The target is a NUDIX hydrolase from Alphaproteobacteria: MIRRFGERVKPEKRYTLRHGAYGVLIRNGQVLLTHQSAPLPEFQLPGGGIDPGESAVTALHREVFEETGWAITGLRRLGAFRRFTYMPDYEIWAEKLCTIYLARPVLRRGPPSEPAHRAVWLAPEAALEALENAGDHHFLQSALRSLSRRAA

The starting design is a 93-residue minibinder: DISLSSVGKKADVLDPKDRKALKKLVKEVDKAVKKHKGDPEKLRELVKKAAGMYVSKGISDYKKNPNFKELLVQVLIILSEMMNEHDEEVARQ

Structure prediction before any mutation:
């Protein structure tokens, strides 16, 4: 069962299904997030939509590079969630099926190519406070708890 | 359009305590860039400091003084871009 996070489904809206891949990205005890400047300022897990014919893993590598300039490694699937929201840039109501991975940034290969996104390193506590998306928050928290158990 | 100079100027609208704290942080970041040539370890230390200041301002403080948390985000963006530029230069060598 894939959990829903965020706002309740509006029965009068038609939702377009959009598959996406997103990453909990951790390096040297810091979390890499994107800050989206528009349409509203928001910290988010890096990631995005899966293109036709593209695997979730390939999409994650591509989207993280586009948004942050980072190459990643050690991908491990954490799970998925559904988020029902309006996407103003596409002028649609979306059912976002978000597949979440844990991964490690290893090398920045260049500048990001997504003009509205800025990559930001945050301490884990700040990253948890910054994420307004409940699904993103849930999976970041889960990943941090898992990593703490291994370090112990 | 995000720069340490612009953050420093925008800090003038903050309450005196927050203005002092943010201007001090801006000076520390500027020094780390100029004296340490953007050493990743020094930048990481400043990221932790700025993030700590961000976390210490709860949701209630954000609503009362949204400019302080917003300017801290701009500092975090600047620091993160400097760390990214360092890694990018290393990759080209």
């Amino acid at each position: 069962m894939i959990r829903r996070f965020g706002e309740r489904v509006k029965p009068e809206k038609r939702y377009t299904l959009r598959h996406g891949a997103y990453g909990v990205l951790i390096r040297n005890g810091q979390v890499l997030l994107t800050h989206q400047s528009a349409p509203l300022p928001e910290f988010q897990l890096p990631g995005g939509g899966i293109d036709p014919g593209e695997s979730a893993v390939t999409a994650l590598h591509r989207e993280v590079f586009e948004e942050t300039g980072w190459a990643i490694t050690g991908l491990r699937r954490l799970g998925a969630f559904r988020r029902f929201t309006y996407m103003p840039d596409y002028e649609i109501w979306a059912e976002k099926l978000c597949t979440i991975y844990l991964a490690r940034p290893v090398l920045r290969r260049g500048p990001p190519s997504e003009p509205a996104h800025r990559a930001v390193w945050l301490a884990p506590e700040a990253a948890l406070e910054a994420l307004e998306n409940a699904g993103d928050h849930h999976f970041l928290q889960s990943a941090l708890r898992s990593l703490s158990r291994r370090a112990a | 359009d995000i720069s340490l100079s612009s953050v420093g100027k925008k800090a003038d609208v903050l309450d005196p305590k927050d203005r002092k704290a943010l201007k001090k942080l801006v000076k520390e970041v500027d020094k780390a860039v100029k004296k340490h040539k953007g050493d990743p370890e020094k930048l990481r230390e400043l990221v932790k400091k700025a993030a700590g200041m961000y976390v210490s301002k709860g949701i209630s403080d954000y609503k009362k003084n949204p400019n302080f948390k917003e300017l801290l985000v701009q500092v975090l963006i600047i620091l993160s871009e400097m760390m990214n530029e360092h890694d990018e230069e290393v990759a080209r060598q």

The site centres on the target strand from Arg118 to Leu122, with His35, Phe43, Trp70 and Arg108 around it. The binder's fourth helix lies against this surface, while its third reaches target Ala126. All structures and binding effects here are computed predictions and may be mistaken. Each mutant is made from the best design so far, called the template.

## Mutant 1

What happens with Tyr54 to Val, Ile77 to Tyr and Glu81 to Trp? Binder Tyr54 grazes target Phe43 and Ala130, Ile77 rests on Arg118 and Val120, and Glu81 forms a salt bridge with Arg108.

Predicted binding is greatly reduced, and no reliable complex emerges. Two new aromatic rings may crowd the fourth helix's contact face, though no swap is tested alone.

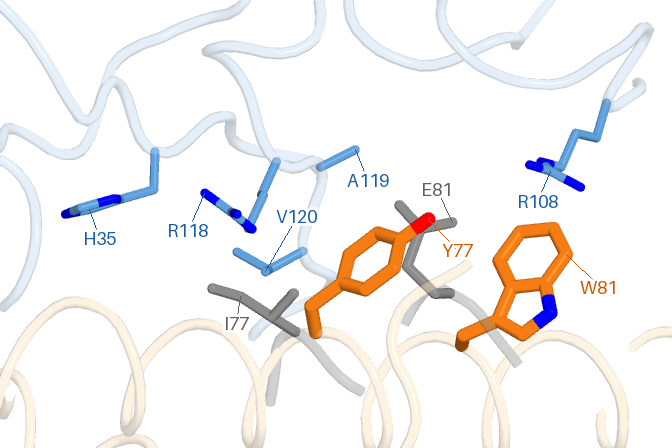
Ile77 to Tyr and Glu81 to Trp near target Arg108, Arg118 and Val120, with old side chains gray, new ones orange and target residues blue. Dashes in these pictures mark polar contacts in a single prediction; some don't hold up in repeat predictions, and the text doesn't count them.

## Mutant 2

How do Ile2 to Tyr and Val55 to Tyr fare? Ile2, in a binder loop, brushes target Arg118, while Val55 sits against Ala126.

The pair is predicted to be very damaging, leaving the binder's placement uncertain. Tyrosine may be too bulky beside the target helix.

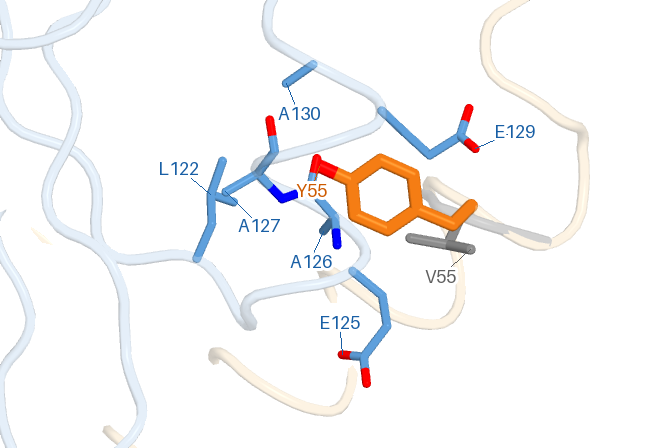
Val55 to Tyr, laid onto the template's pose, near target Ala126, Glu129 and Ala130.

## Mutant 3

What about Arg44 to Met, Ser80 to Lys and Glu88 to Ile? Binder Ser80 contacts target Val120 and hydrogen-bonds to the Trp121 backbone. Arg44 only skims target Asn28 and Gln30, as Glu88 does Arg108, Gly110 and Pro111.

This mutant is far inferior by the score and has no dependable pose. Lysine plausibly cannot fit where serine meets the strand.

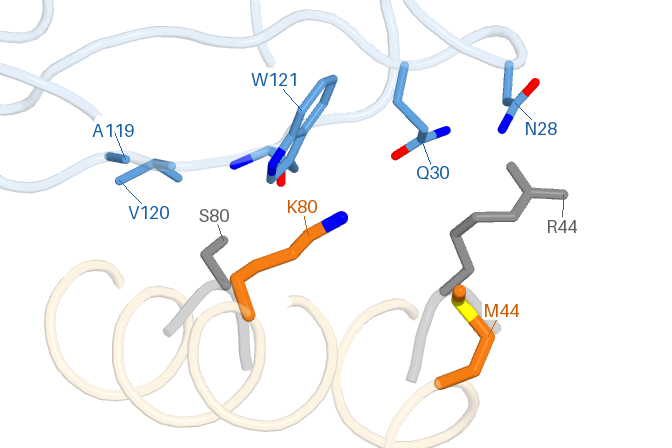
Ser80 to Lys and Arg44 to Met near target Gln30, Val120 and Trp121.

## Mutant 4

What follows from Val29 to Ile and Val47 to Asn? Binder Val29 has no lasting target contact, and Val47, on the third helix, lightly touches target Gln30 and Trp121.

Predicted binding is greatly improved, and this becomes the template. Asn47 hydrogen-bonds to Gln30 and the Trp121 backbone, while binder Tyr54 and Glu88 settle against Ala130 and Arg108. The amide probably supplies polar partners that valine cannot, although Ile29 may contribute.

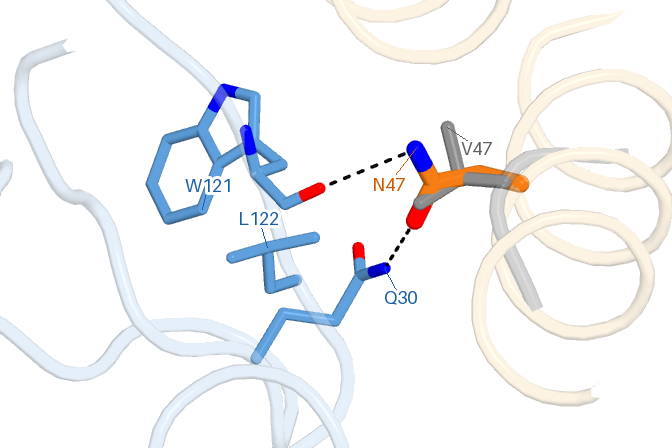
Val47 to Asn beside target Gln30, Trp121 and Leu122.

## Mutant 5

Where do Val55 to Arg and Glu88 to His lead? Val55 lies against target Glu125 and Ala126, and Glu88 against Arg108 and Gly110.

The swaps are predicted to weaken binding. Arg55 reaches target Glu129, Ala130 and Glu132, but His88 scarcely meets Arg108. The binder shifts and its Asn47 loses target Gln30, so the new contacts may come at the expense of better ones.

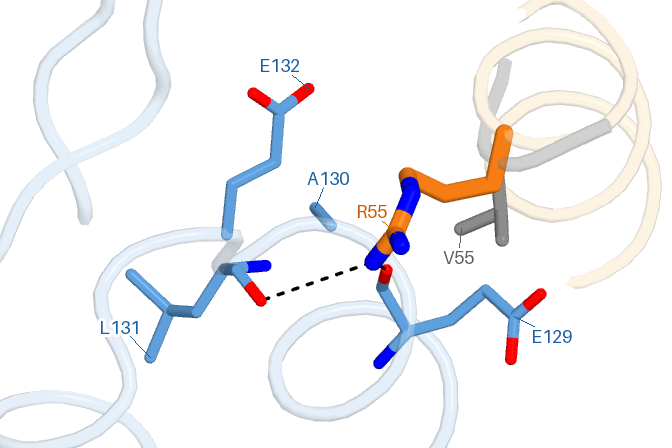
Val55 to Arg near target Glu129, Ala130 and Glu132, with the old binder laid onto the new pose.

## Mutant 6

What do Asn47 to Leu and Ser80 to Asn do? Both original residues hydrogen-bond to the target's Trp121 backbone, and Asn47 also to its Gln30.

Predicted binding is reduced. Asn80 keeps its backbone bond, but Leu47 merely grazes Trp121, and polar links to target Trp70 and Arg27 disappear. A likely cause is that leucine's side chain cannot hydrogen-bond.

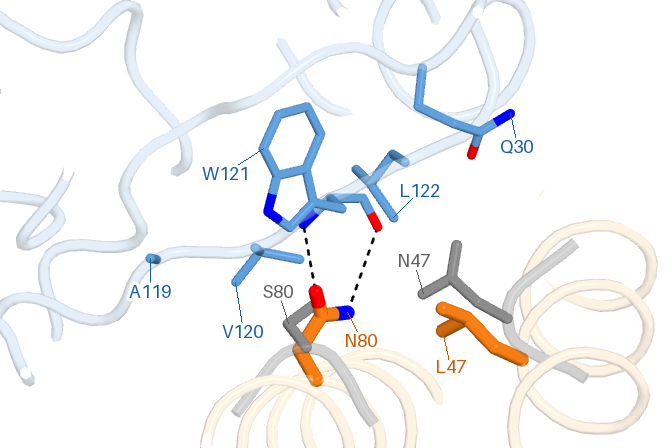
Ser80 to Asn and Asn47 to Leu near target Gln30, Val120 and Trp121.

## Mutant 7

What if Asn47 to Gly accompanies Ala91 to Phe? Asn47 bonds to target Gln30 and Trp121, and Ala91, late in the fourth helix, touches Leu107.

The result is inferior by the score. Phe91 still meets only Leu107, and Gly47 makes no stable contact. Glycine removes the amide and may also loosen the helix.

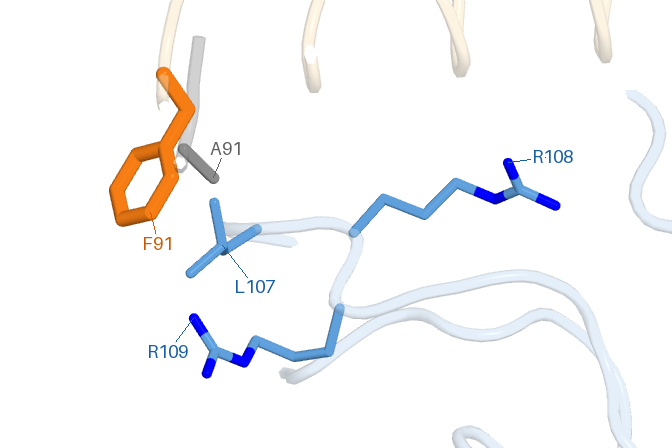
Ala91 to Phe beside target Leu107, Arg108 and Arg109.

## Mutant 8

How does the template respond to Ser80 to Lys and Glu81 to Lys? Ser80 engages target Val120 and Trp121, while Glu81 now just brushes Arg118.

Predicted binding is sharply reduced, with no trustworthy pose. Lysine at 80 is again suspect, and added positive charge may be repelled by the target's arginines.

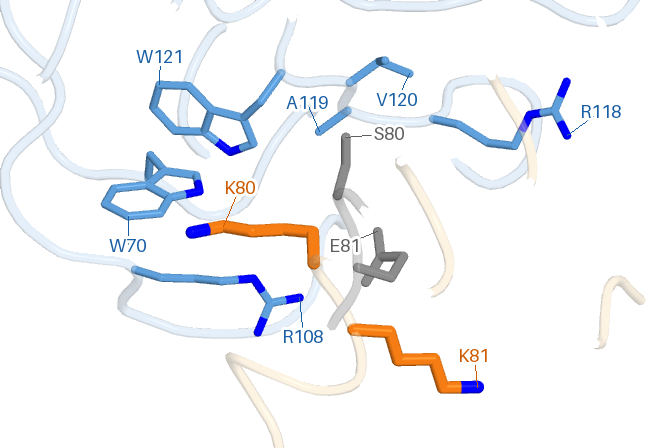
Ser80 to Lys and Glu81 to Lys near target Arg108, Arg118 and Trp121.

## Mutant 9

What comes of Asn47 to Arg and Ala91 to Met? Asn47 links target Gln30 and the Trp121 backbone, and Ala91 rests on Leu107.

These swaps are predicted to weaken binding severely. Met91 adds contacts with target Arg27 and Val106. Arg47 keeps the Gln30 bond but leans on Trp121 without bonding to its backbone, and binder Met83 loses Trp121. Arginine is perhaps too long to reproduce asparagine's geometry.

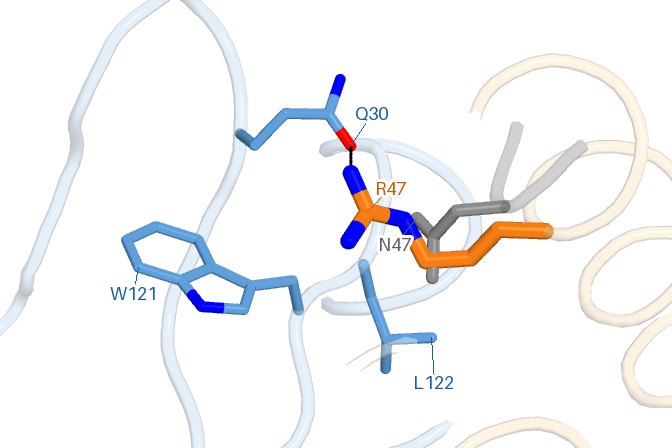
Asn47 to Arg beside target Gln30, Trp121 and Leu122.

## Mutant 10

What is the effect of Leu76 to Val, Glu81 to His and Ala91 to Tyr? Leu76 contacts target Leu122, Glu81 skims Arg118, and Ala91 touches Leu107.

The combination is predicted to be damaging. Val76 retains Leu122, His81 has no steady partner, and Tyr91 adds Arg109. These contacts do not clearly explain the decline.

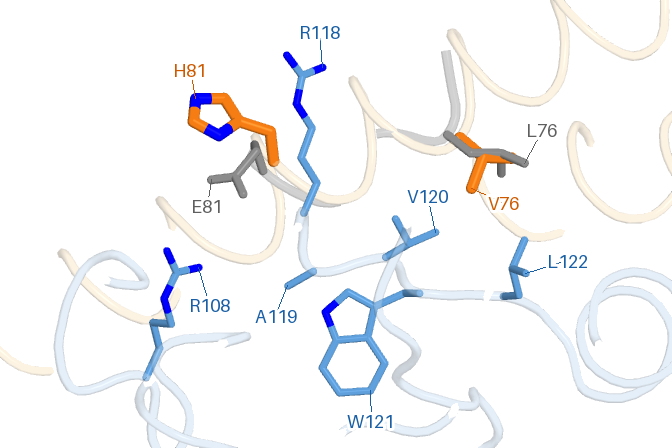
Leu76 to Val and Glu81 to His near target Arg108, Arg118 and Leu122.

## Mutant 11

How about Ile59 to Lys, Ile77 to Glu and Asp87 to Arg? Ile59 grazes target Glu129, Ile77 lies on Arg118, and Asp87 pairs with target Arg27 while touching Trp70.

Predicted binding is essentially unchanged, so the template stays. In a shifted pose, Glu77 forms a salt bridge with Arg118 and Lys59 meets Glu132, but links to target Arg27 and Gln30 vanish. Gains and losses may cancel.

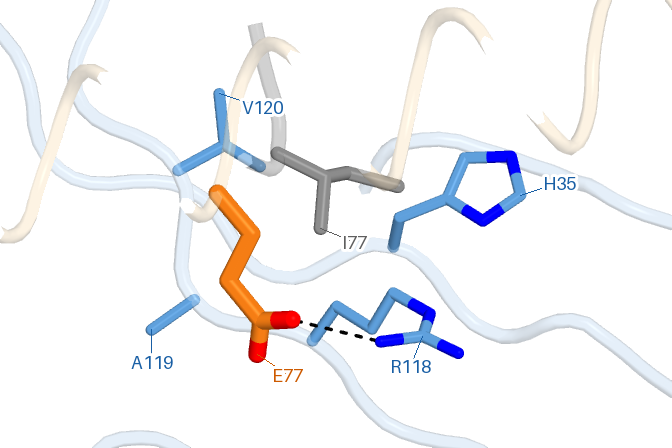
Ile77 to Glu near target His35, Arg118 and Val120.

## Mutant 12

What changes with Asn84 to Asp and Glu85 to Tyr? Asn84 hydrogen-bonds to target Trp70 and Trp121 and contacts Arg108, which Glu85 hardly reaches.

The pair is predicted to be tolerated, with no clear gain, and is not kept. Asp84 preserves both bonds and adds a salt bridge to Arg108, while Tyr85 stays peripheral. The bridge may only repay the cost of partly burying a charge.

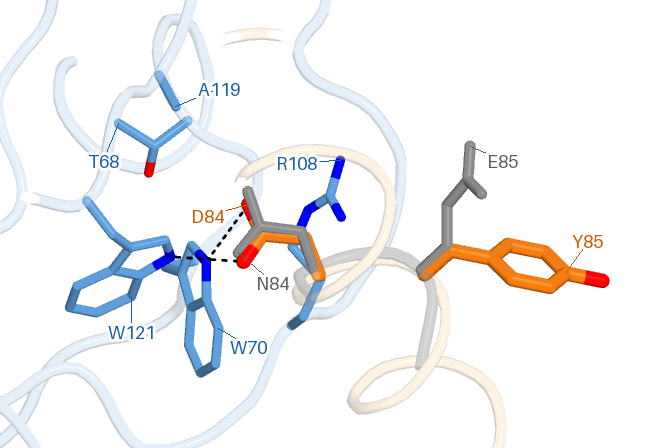
Asn84 to Asp and Glu85 to Tyr near target Trp70, Arg108 and Trp121.

## Mutant 13

What happens when Asp18 to Asn and Ser80 to Thr join Asn84 to Asp? Binder Asp18 has no regular target partner, Ser80 meets Val120 and Trp121, and Asn84 sits among target Trp70, Arg108 and Trp121.

Predicted binding is improved, and all three swaps enter the template. Thr80 keeps the backbone bond and nestles against Ala119, Val120 and Trp121, while Asp84 holds both tryptophans. Threonine's extra methyl may tighten the fit, though its effect is not isolated.

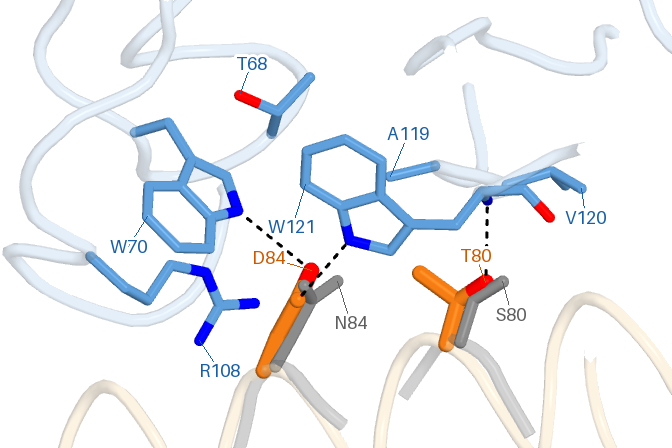
Asn84 to Asp and Ser80 to Thr near target Trp70, Ala119, Val120 and Trp121.

## Mutant 14

How do Leu76 to Tyr, Asp84 to Glu and Glu88 to Ser perform? Leu76 covers target Val120 and Leu122, Asp84 bonds to both tryptophans, and Glu88 forms a salt bridge with Arg108.

By the score, this mutant is far inferior. Tyr76 and Glu84 keep their partners, but Ser88 disengages and binder Glu81 loses a bridge to Arg108, although Glu84 gains one. The larger side chains may disturb a close fit.

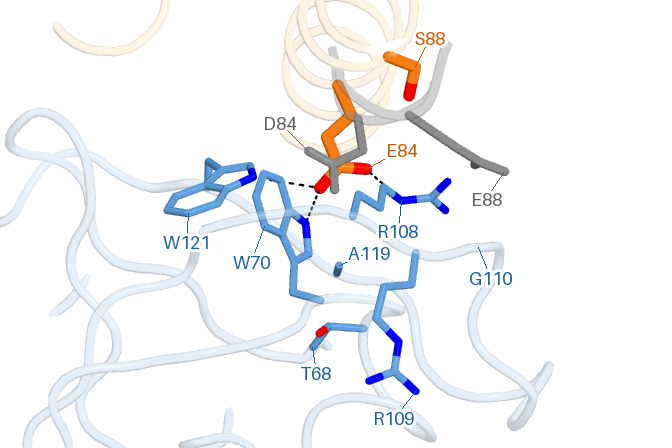
Asp84 to Glu and Glu88 to Ser near target Trp70, Arg108, Gly110 and Trp121.

## Mutant 15

What results from Asn47 to Leu with Tyr54 to Lys? Asn47 bonds to target Gln30 and Trp121, and Tyr54 leans on target Phe43.

The swaps are predicted to weaken binding. Leu47 touches Trp121 without hydrogen bonds, and Lys54 finds no lasting partner. Both losses probably loosen the third helix's hold.

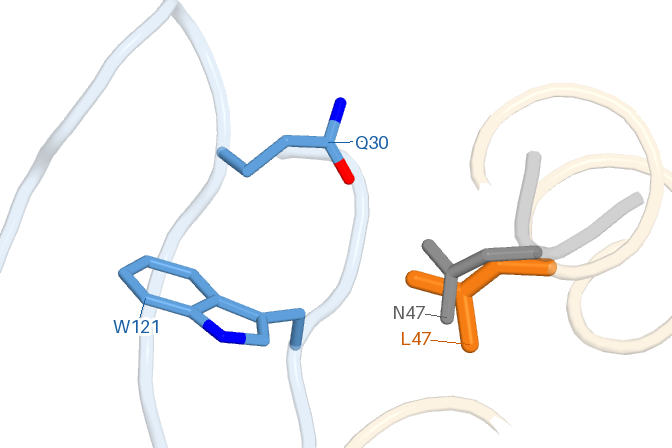
Asn47 to Leu beside target Gln30 and Trp121.

## Mutant 16

What do Lys10 to Gly and Asp61 to Glu bring? These residues, in the binder's first and third helices, make no consistent target contact.

The mutant is superior by the score and becomes the template. Neither new residue engages the target, though binder Ile59 now rests on Glu129. The contacts leave this gain largely unexplained.

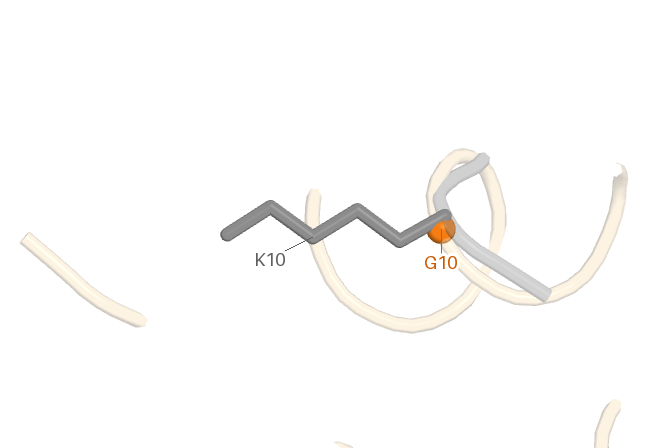
Lys10 to Gly, with no target residue near enough to be drawn.

## The resulting design

Mutant 16 is the best overall, with predicted binding greatly improved over the start. It carries Lys10 to Gly, Asp18 to Asn, Val29 to Ile, Val47 to Asn, Asp61 to Glu, Ser80 to Thr and Asn84 to Asp.

Its sequence is: DISLSSVGKGADVLDPKNRKALKKLVKEIDKAVKKHKGDPEKLRELNKKAAGMYVSKGISEYKKNPNFKELLVQVLIILTEMMDEHDEEVARQ

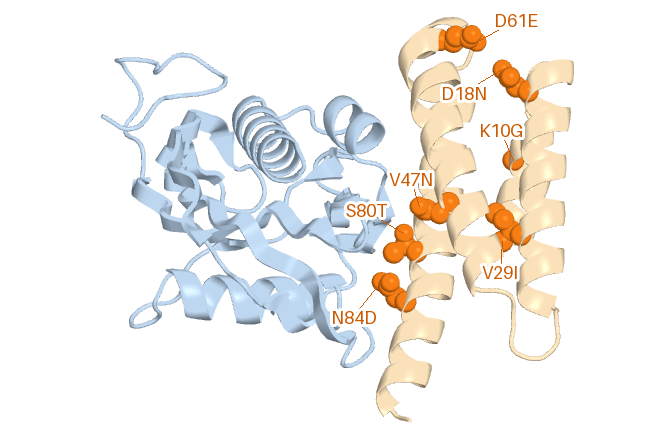
The whole final complex, with the target pale blue, the binder pale orange and side chains that differ from the start as orange spheres.

What does this target want from a binder? The predictions favor compact polar side chains around target Trp121: asparagine at binder position 47 and threonine or serine at 80 to bond with its backbone, and aspartate or asparagine at 84 to link it with target Trp70. They also favor nonpolar packing nearby, from binder Tyr54, Val55, Val73, Leu76 and Met83, and acids at 81 and 88 facing target Arg118 and Arg108.

Because the swaps come in groups, the warnings are inferences. The predictions argue against replacing Asn47, putting lysine at 80, placing bulky residues at 55, or stripping the acids from 81 and 88. Larger residues at 91 can add contacts, but none rescues the mutant that carries it.